How does a protein grip a surface where oily and charged side chains sit close together? The oily ones favor being covered, while the charged ones pay for losing water unless they find a partner. This site on a DUF5675 domain-containing protein poses that problem, mixing isoleucine and leucine with arginine, glutamate and exposed backbone. The binder is a nanobody, numbered sequentially along its chain, as is the target.

Target sequence: MLVKIEDGFYLNSQHIIAVRISKNITDGCFMVGVEYTPHNTQALGIYQKTFANKIEAEIYLQNLHQQISK

Starting nanobody: QVKLEESGGGLVQAGGSLRLSCAASGRSLSDYIVGWFRQTPGKERELVAAIAMYGGSTHYADSVKGRFTISRDNAKSTVYLQMNSLKPEDTAVYYCAALDARTLEQYWGPGTQVTVSS

At the outset, the nanobody's CDR1 and CDR3 loops lie against the target's L44 and I46, CDR2 faces its I17, R20 and E35, and the framework meets its T41–L44 loop. Each mutant is compared with the incumbent, the best design so far. All structures and binding effects here come from computation, not measurement.

## Valine at 106

Is binding impaired by Q106V? Yes, severely, in the prediction. In the starting design, this CDR3 glutamine rests against the target's A43 and L44 and hydrogen-bonds to the L44 backbone. Valine's side chain cannot make that bond, and it branches close to its own backbone. Either feature could matter, but the mutant has no reliable modelled pose to tell us which. The starting design stays.

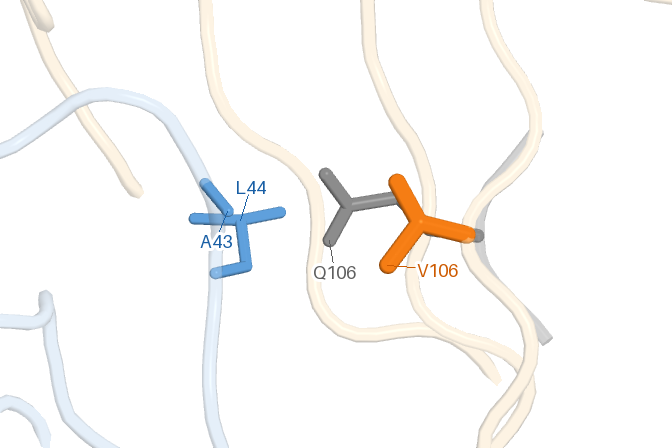
Q106V laid onto the earlier pose near the target's A43 and L44, with the old side chain gray, the new one orange and target residues blue. In every panel, a dashed line is a polar contact in that particular model; the description keeps to bonds found in a majority of the models.

## Positions 51 and 97

If I51A and A97K were made, would binding suffer? Yes, it is predicted to suffer badly. The binder's I51 only grazes the target's I17, and A97 only grazes its L44. With so little contact to lose, the trouble may be a cavity within the nanobody or a long, charged lysine with no room. No convincing complex emerges, and both substitutions are dropped.

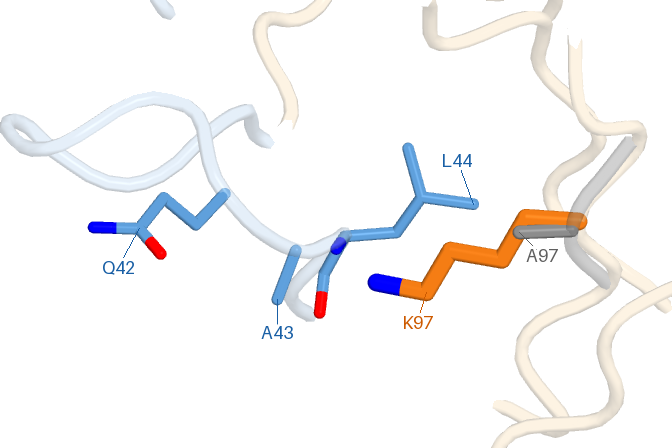
A97K laid onto the earlier pose, beside the target's Q42, A43 and L44.

## Positions 52, 54 and 99

Do A52I, Y54L and L99K compromise recognition of the target? Yes, predicted recognition falls sharply. The binder's A52 sits just within reach of the target's I17, A18, R20 and E35, where isoleucine might crowd it. Y54 leans on the target's R20, and L99 covers its L44–I46 stretch. Without a dependable pose we cannot divide the blame, and none is kept.

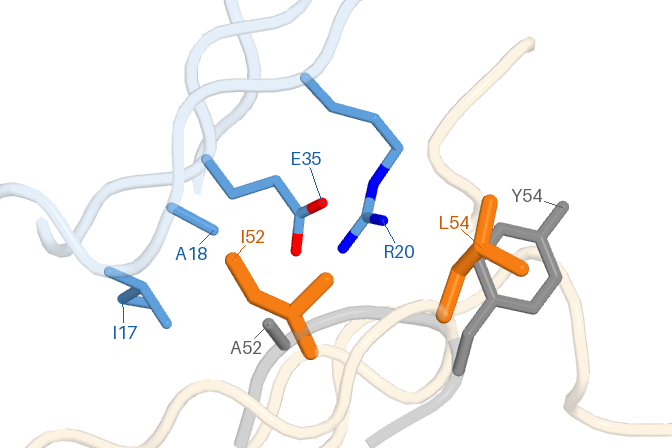
Y54L and A52I laid onto the earlier pose, near the target's I17, R20 and E35.

## Positions 33, 56 and 99

Do I33L, G56D and L99K impair this nanobody's binding? No, they improve predicted binding. Leucine at 33 keeps isoleucine's contacts with the target's E35, L44 and I46 and also reaches I17. Aspartate at 56 forms a salt bridge with the target's R20, where glycine had no steady partner. Lysine at 99 still lies along the target's L44–I46, as its long hydrocarbon stem allows, and adds a hydrogen bond to the L44 backbone.

Elsewhere, the binder's S57 bonds to the target's I17 backbone and L104 meets its I46, while backbone bonds from L47 to the target's T41 and from M53 to its R20 disappear. The three substitutions share the credit and form the new incumbent. Lysine at 99 is evidently tolerable in this company.

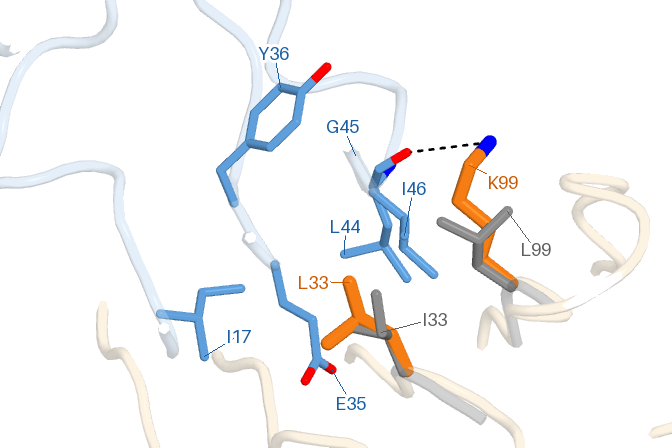
I33L and L99K with the target's I17, E35, L44 and I46.

## Positions 34 and 59

What do V34T and H59L do to the strength of the complex? Nothing notable is predicted. Threonine at 34, like valine, merely brushes the target's L44. Leucine at 59 gives up histidine's hydrogen bond to the target's Q14 backbone and its contact with T37, settling against H15 and I17. The binder's R45 picks up the target's Q42, but S57 loses its backbone partner. Gains and losses may cancel, and the incumbent stands.

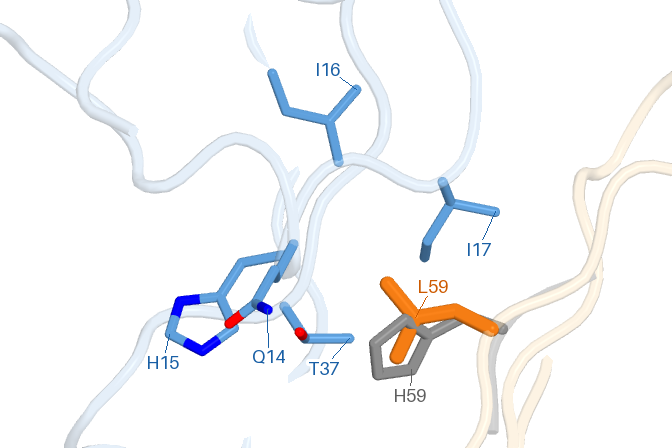
H59L among the target's Q14, H15, I17 and T37.

## Positions 59 and 106

Is binding impaired by H59L with Q106S? Not at all; predicted binding is greatly enhanced. Leucine again lies on the target's H15 and I17. Serine at 106 makes no lasting contact, and the binder's K99 also loses its bond to the target's L44 backbone. In return, the binder's L47 regains its backbone bond with the target's T41, and A50 presses on its I17.

Perhaps the shorter side chain at 106 lets the framework settle, though Q106S is never tested alone. Glutamine's hydrogen bond is dispensable here, so valine's earlier trouble may have been its shape. Both substitutions enter the incumbent.

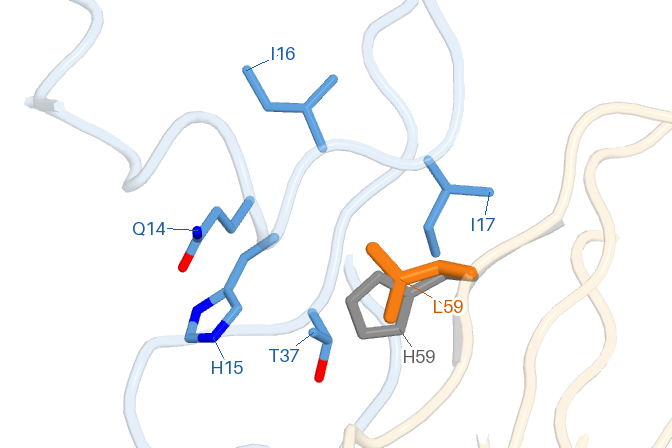
H59L shown with the target's Q14, H15, I17 and T37.

## Positions 53 and 59

If M53F and L59G were made, would binding suffer? Yes, heavily, according to the model, which finds no trustworthy pose. The binder's M53 rests on the target's E35 and bonds to it through the backbone, an arrangement a rigid ring might disturb. Glycine at 59 leaves no side chain to cover the target's H15 and I17. Neither is retained.

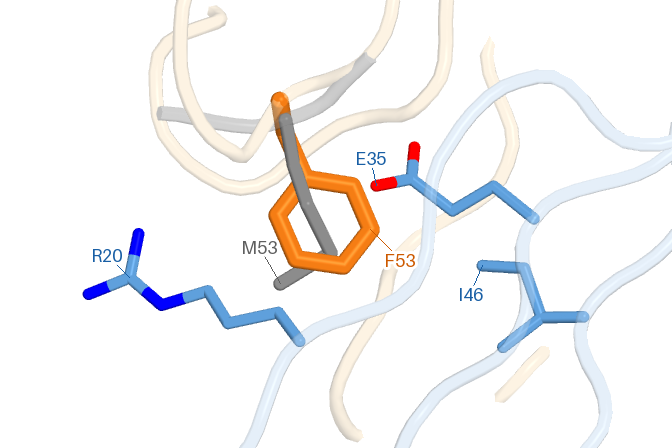
M53F near the target's R20, E35 and I46.

## Positions 33 and 98

Do L33Y and A98P compromise recognition? Yes, the predicted loss is large. The binder's L33 fits among the target's I17, E35, L44 and I46, where tyrosine may be too bulky. A98 hardly meets the target's L44, but proline removes a backbone hydrogen-bond donor and could distort the base of CDR3. The mutant's placement is uncertain, and the incumbent remains.

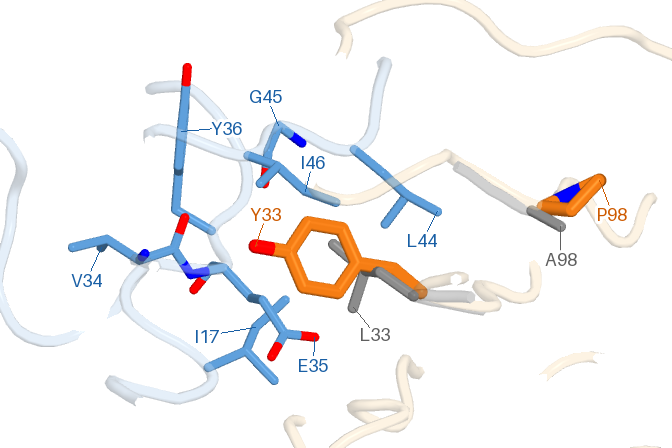
L33Y and A98P laid onto the earlier pose, near the target's I17, E35, L44 and I46.

## Positions 33 and 59

Do L33F and L59A impair binding to the target? Yes, predicted binding is much poorer. Phenylalanine keeps leucine's partners and adds the target's Y36 and G45, while alanine at 59 loses H15 and only skims I17. The binder's F37 and L47 now meet the target's P38, L47 lets go of its T41, and A50 leaves its I17. This suggests a shifted fit, so extra contacts at one position need not help. Both substitutions are discarded.

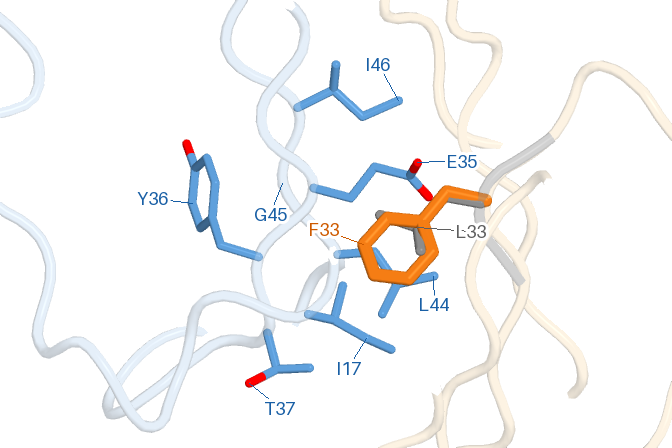
L33F with the target's I17, E35, Y36, L44, G45 and I46.

## Positions 35 and 57

What do G35L and S57N do to the strength of the complex? They weaken it greatly in the prediction, leaving no credible pose. The binder's G35 lies just beside the target's L44, possibly with no space for a side chain. Asparagine at 57 may not reproduce serine's bond to the target's I17 backbone, or may simply be too large. We keep the incumbent.

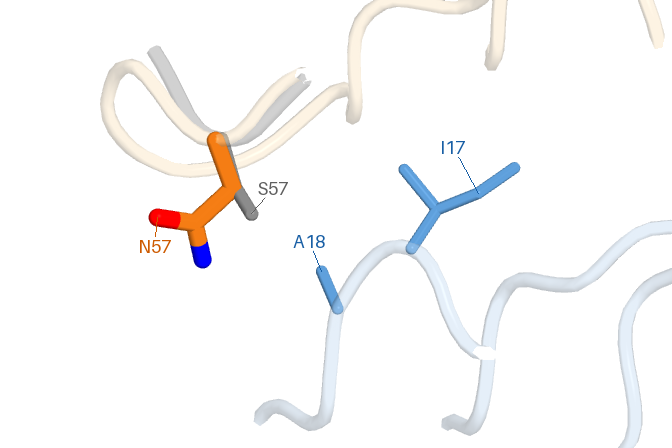
S57N laid onto the earlier pose, beside the target's I17 and A18.

## Positions 35, 52 and 104

Is binding impaired by G35E, A52M and L104Y? Yes, the computed impairment is severe. Glutamate at 35 would bring a charge beside the target's oily L44. Methionine enlarges position 52 next to the target's I17, A18 and E35, and tyrosine replaces a leucine resting on its I46. Crowding is plausible, but no pose is secure enough to confirm it. All three are set aside.

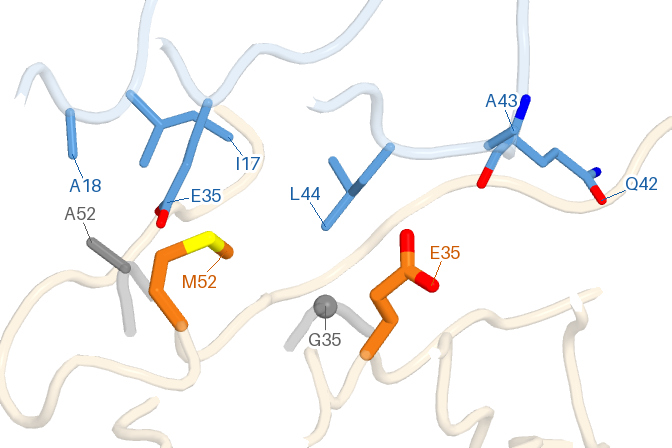
A52M and G35E with the target's I17, A18, E35 and L44.

## Positions 54, 100 and 104

If Y54L, D100R and L104M were made, would binding suffer? No, it is expected to hold steady. Leucine at 54 lies on the target's R20, as tyrosine did. Position 100 stays at the fringe of the target's I46 despite the charge reversal, and methionine at 104 slips off I46. The salt bridge from the binder's D56 to the target's R20, which comes and goes between models, reappears. These positions seem forgiving, but the incumbent is unchanged.

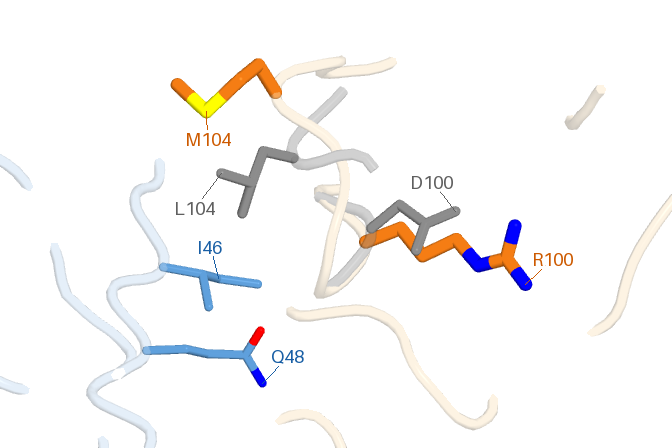
L104M and D100R near the target's I46 and Q48.

## Glycine at 54

Does Y54G compromise recognition? No, predicted recognition is essentially unaffected. The entire tyrosine side chain goes, leaving only a faint touch on the target's R20. We can infer that this contact, however substantial it looks, contributes little overall. With no gain, the incumbent keeps its tyrosine.

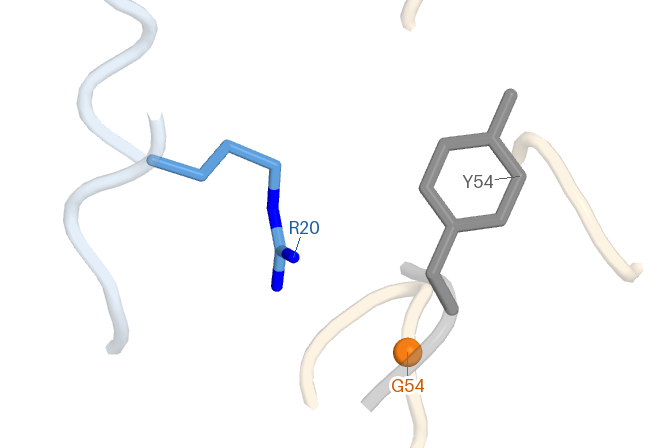
Y54G beside the target's R20.

## Glycine at 57

Does S57G impair this nanobody's binding? No, predicted binding improves. Glycine gives up serine's hydrogen bond to the target's I17 backbone and only brushes I17 and A18. The binder's D56, however, forms its salt bridge with the target's R20, despite nearing the like-charged E35, and M53 stops resting on E35. Glycine's small size and flexibility may let CDR2 sit more comfortably. Here a single substitution earns the credit, and it joins the incumbent.

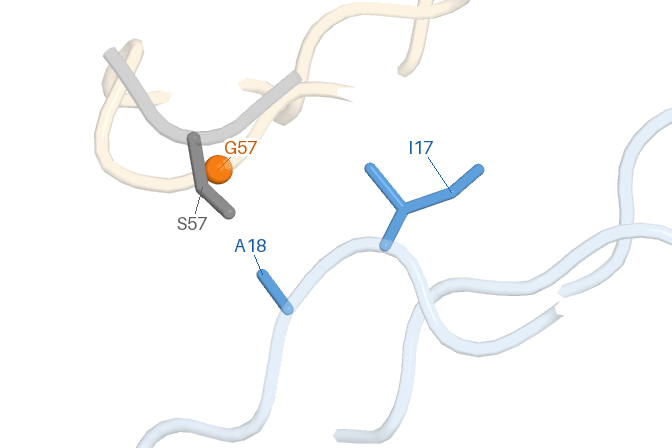
S57G next to the target's I17 and A18.

## Positions 35, 57 and 99

What do G35D, G57I and K99R do to the strength of the complex? They are predicted to weaken it drastically. Aspartate puts a charge near the target's L44, isoleucine adds bulk by its I17 and A18, and arginine brings a broader head to its L44–I46 stretch. Losing either glycine could be costly, but with no well-defined pose the cause stays open. None is carried forward.

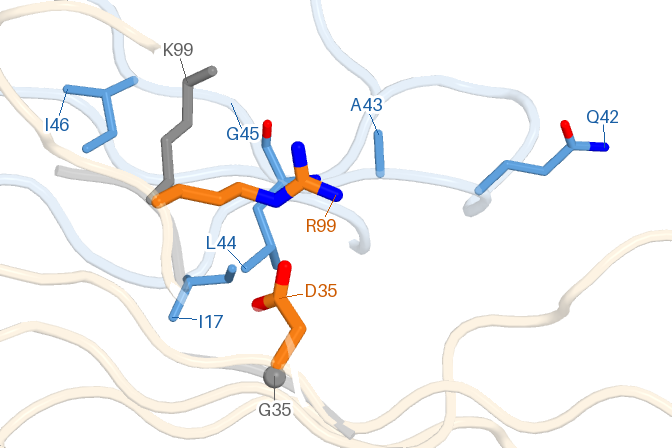
K99R and G35D laid onto the earlier pose, near the target's L44, G45 and I46.

## Positions 51 and 53

Is binding impaired by I51L and M53N? Yes, predicted binding is weaker. Position 51 still only grazes the target's I17. Asparagine at 53 keeps methionine's backbone bond to the target's E35 and adds hydrogen bonds to R20 and E35, but the binder's D56 loses its salt bridge to R20. The new bonds may not repay that loss and the cost of shedding water, though I51L could also contribute. The incumbent holds.

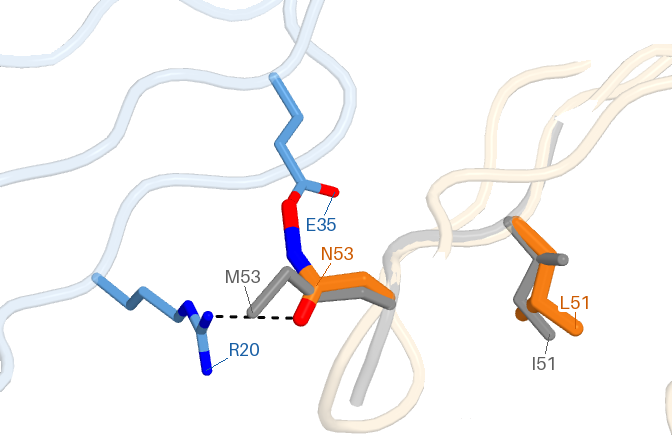
M53N and I51L with the target's R20 and E35.

## Positions 33, 54 and 59

If L33R, Y54D and L59S were made, would binding suffer? Yes, the prediction is far worse, with no reliable pose. Arginine at 33 and aspartate at 54 might seem to complement the target's E35 and R20. Yet arginine would also sit among the target's I17, L44 and I46, and serine at 59 withdraws oily cover from its H15 and I17. Those costs may dominate, and the mutant is rejected.

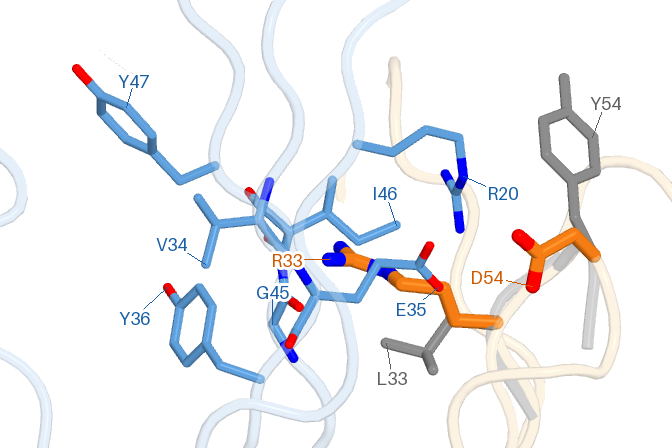
L33R and Y54D laid onto the earlier pose, near the target's R20, E35 and I46.

## What the target asks for

The best design carries I33L, G56D, S57G, H59L, L99K and Q106S. Its interface is modelled with confidence, and its predicted binding is far better than that of the start.

Final nanobody: QVKLEESGGGLVQAGGSLRLSCAASGRSLSDYLVGWFRQTPGKERELVAAIAMYGDGTLYADSVKGRFTISRDNAKSTVYLQMNSLKPEDTAVYYCAAKDARTLESYWGPGTQVTVSS

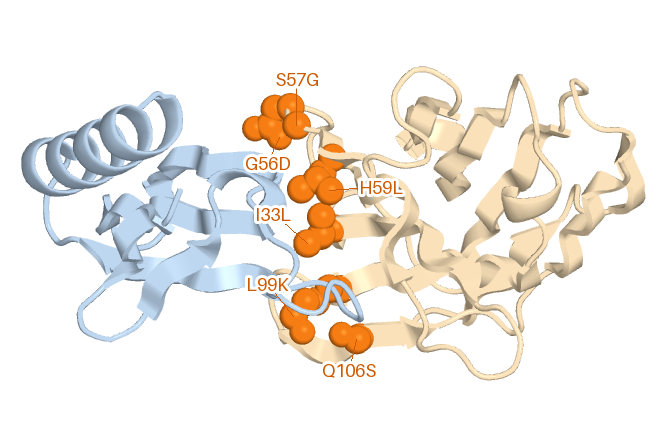
The final complex, with the target pale blue, the binder pale orange and the side chains that differ from the start as orange spheres.

So what should a binder offer? The predictions favor moderately sized aliphatic cover for the target's I17, L44 and I46: leucine at binder positions 33 and 59, with the stem of K99 along the target's L44–I46. The binder's F37, E44 and L47 hold the target's T41–L44 loop, and A101 makes a backbone bond to its Q48. Facing the target's R20 and E35, the favored CDR2 has methionine at 53, aspartate at 56 and glycine at 57. Serine is favored at 106, at least alongside L59, while 54, 100 and 104 appear tolerant of the changes tried.

The predictions disfavor valine at 106. They also caution against rings or charge at 33, larger side chains at 35 and 52, and small ones at 59, though those changes all came with other substitutions. On this surface, they favor a close, uncrowded fit over simply adding contacts or hydrogen bonds.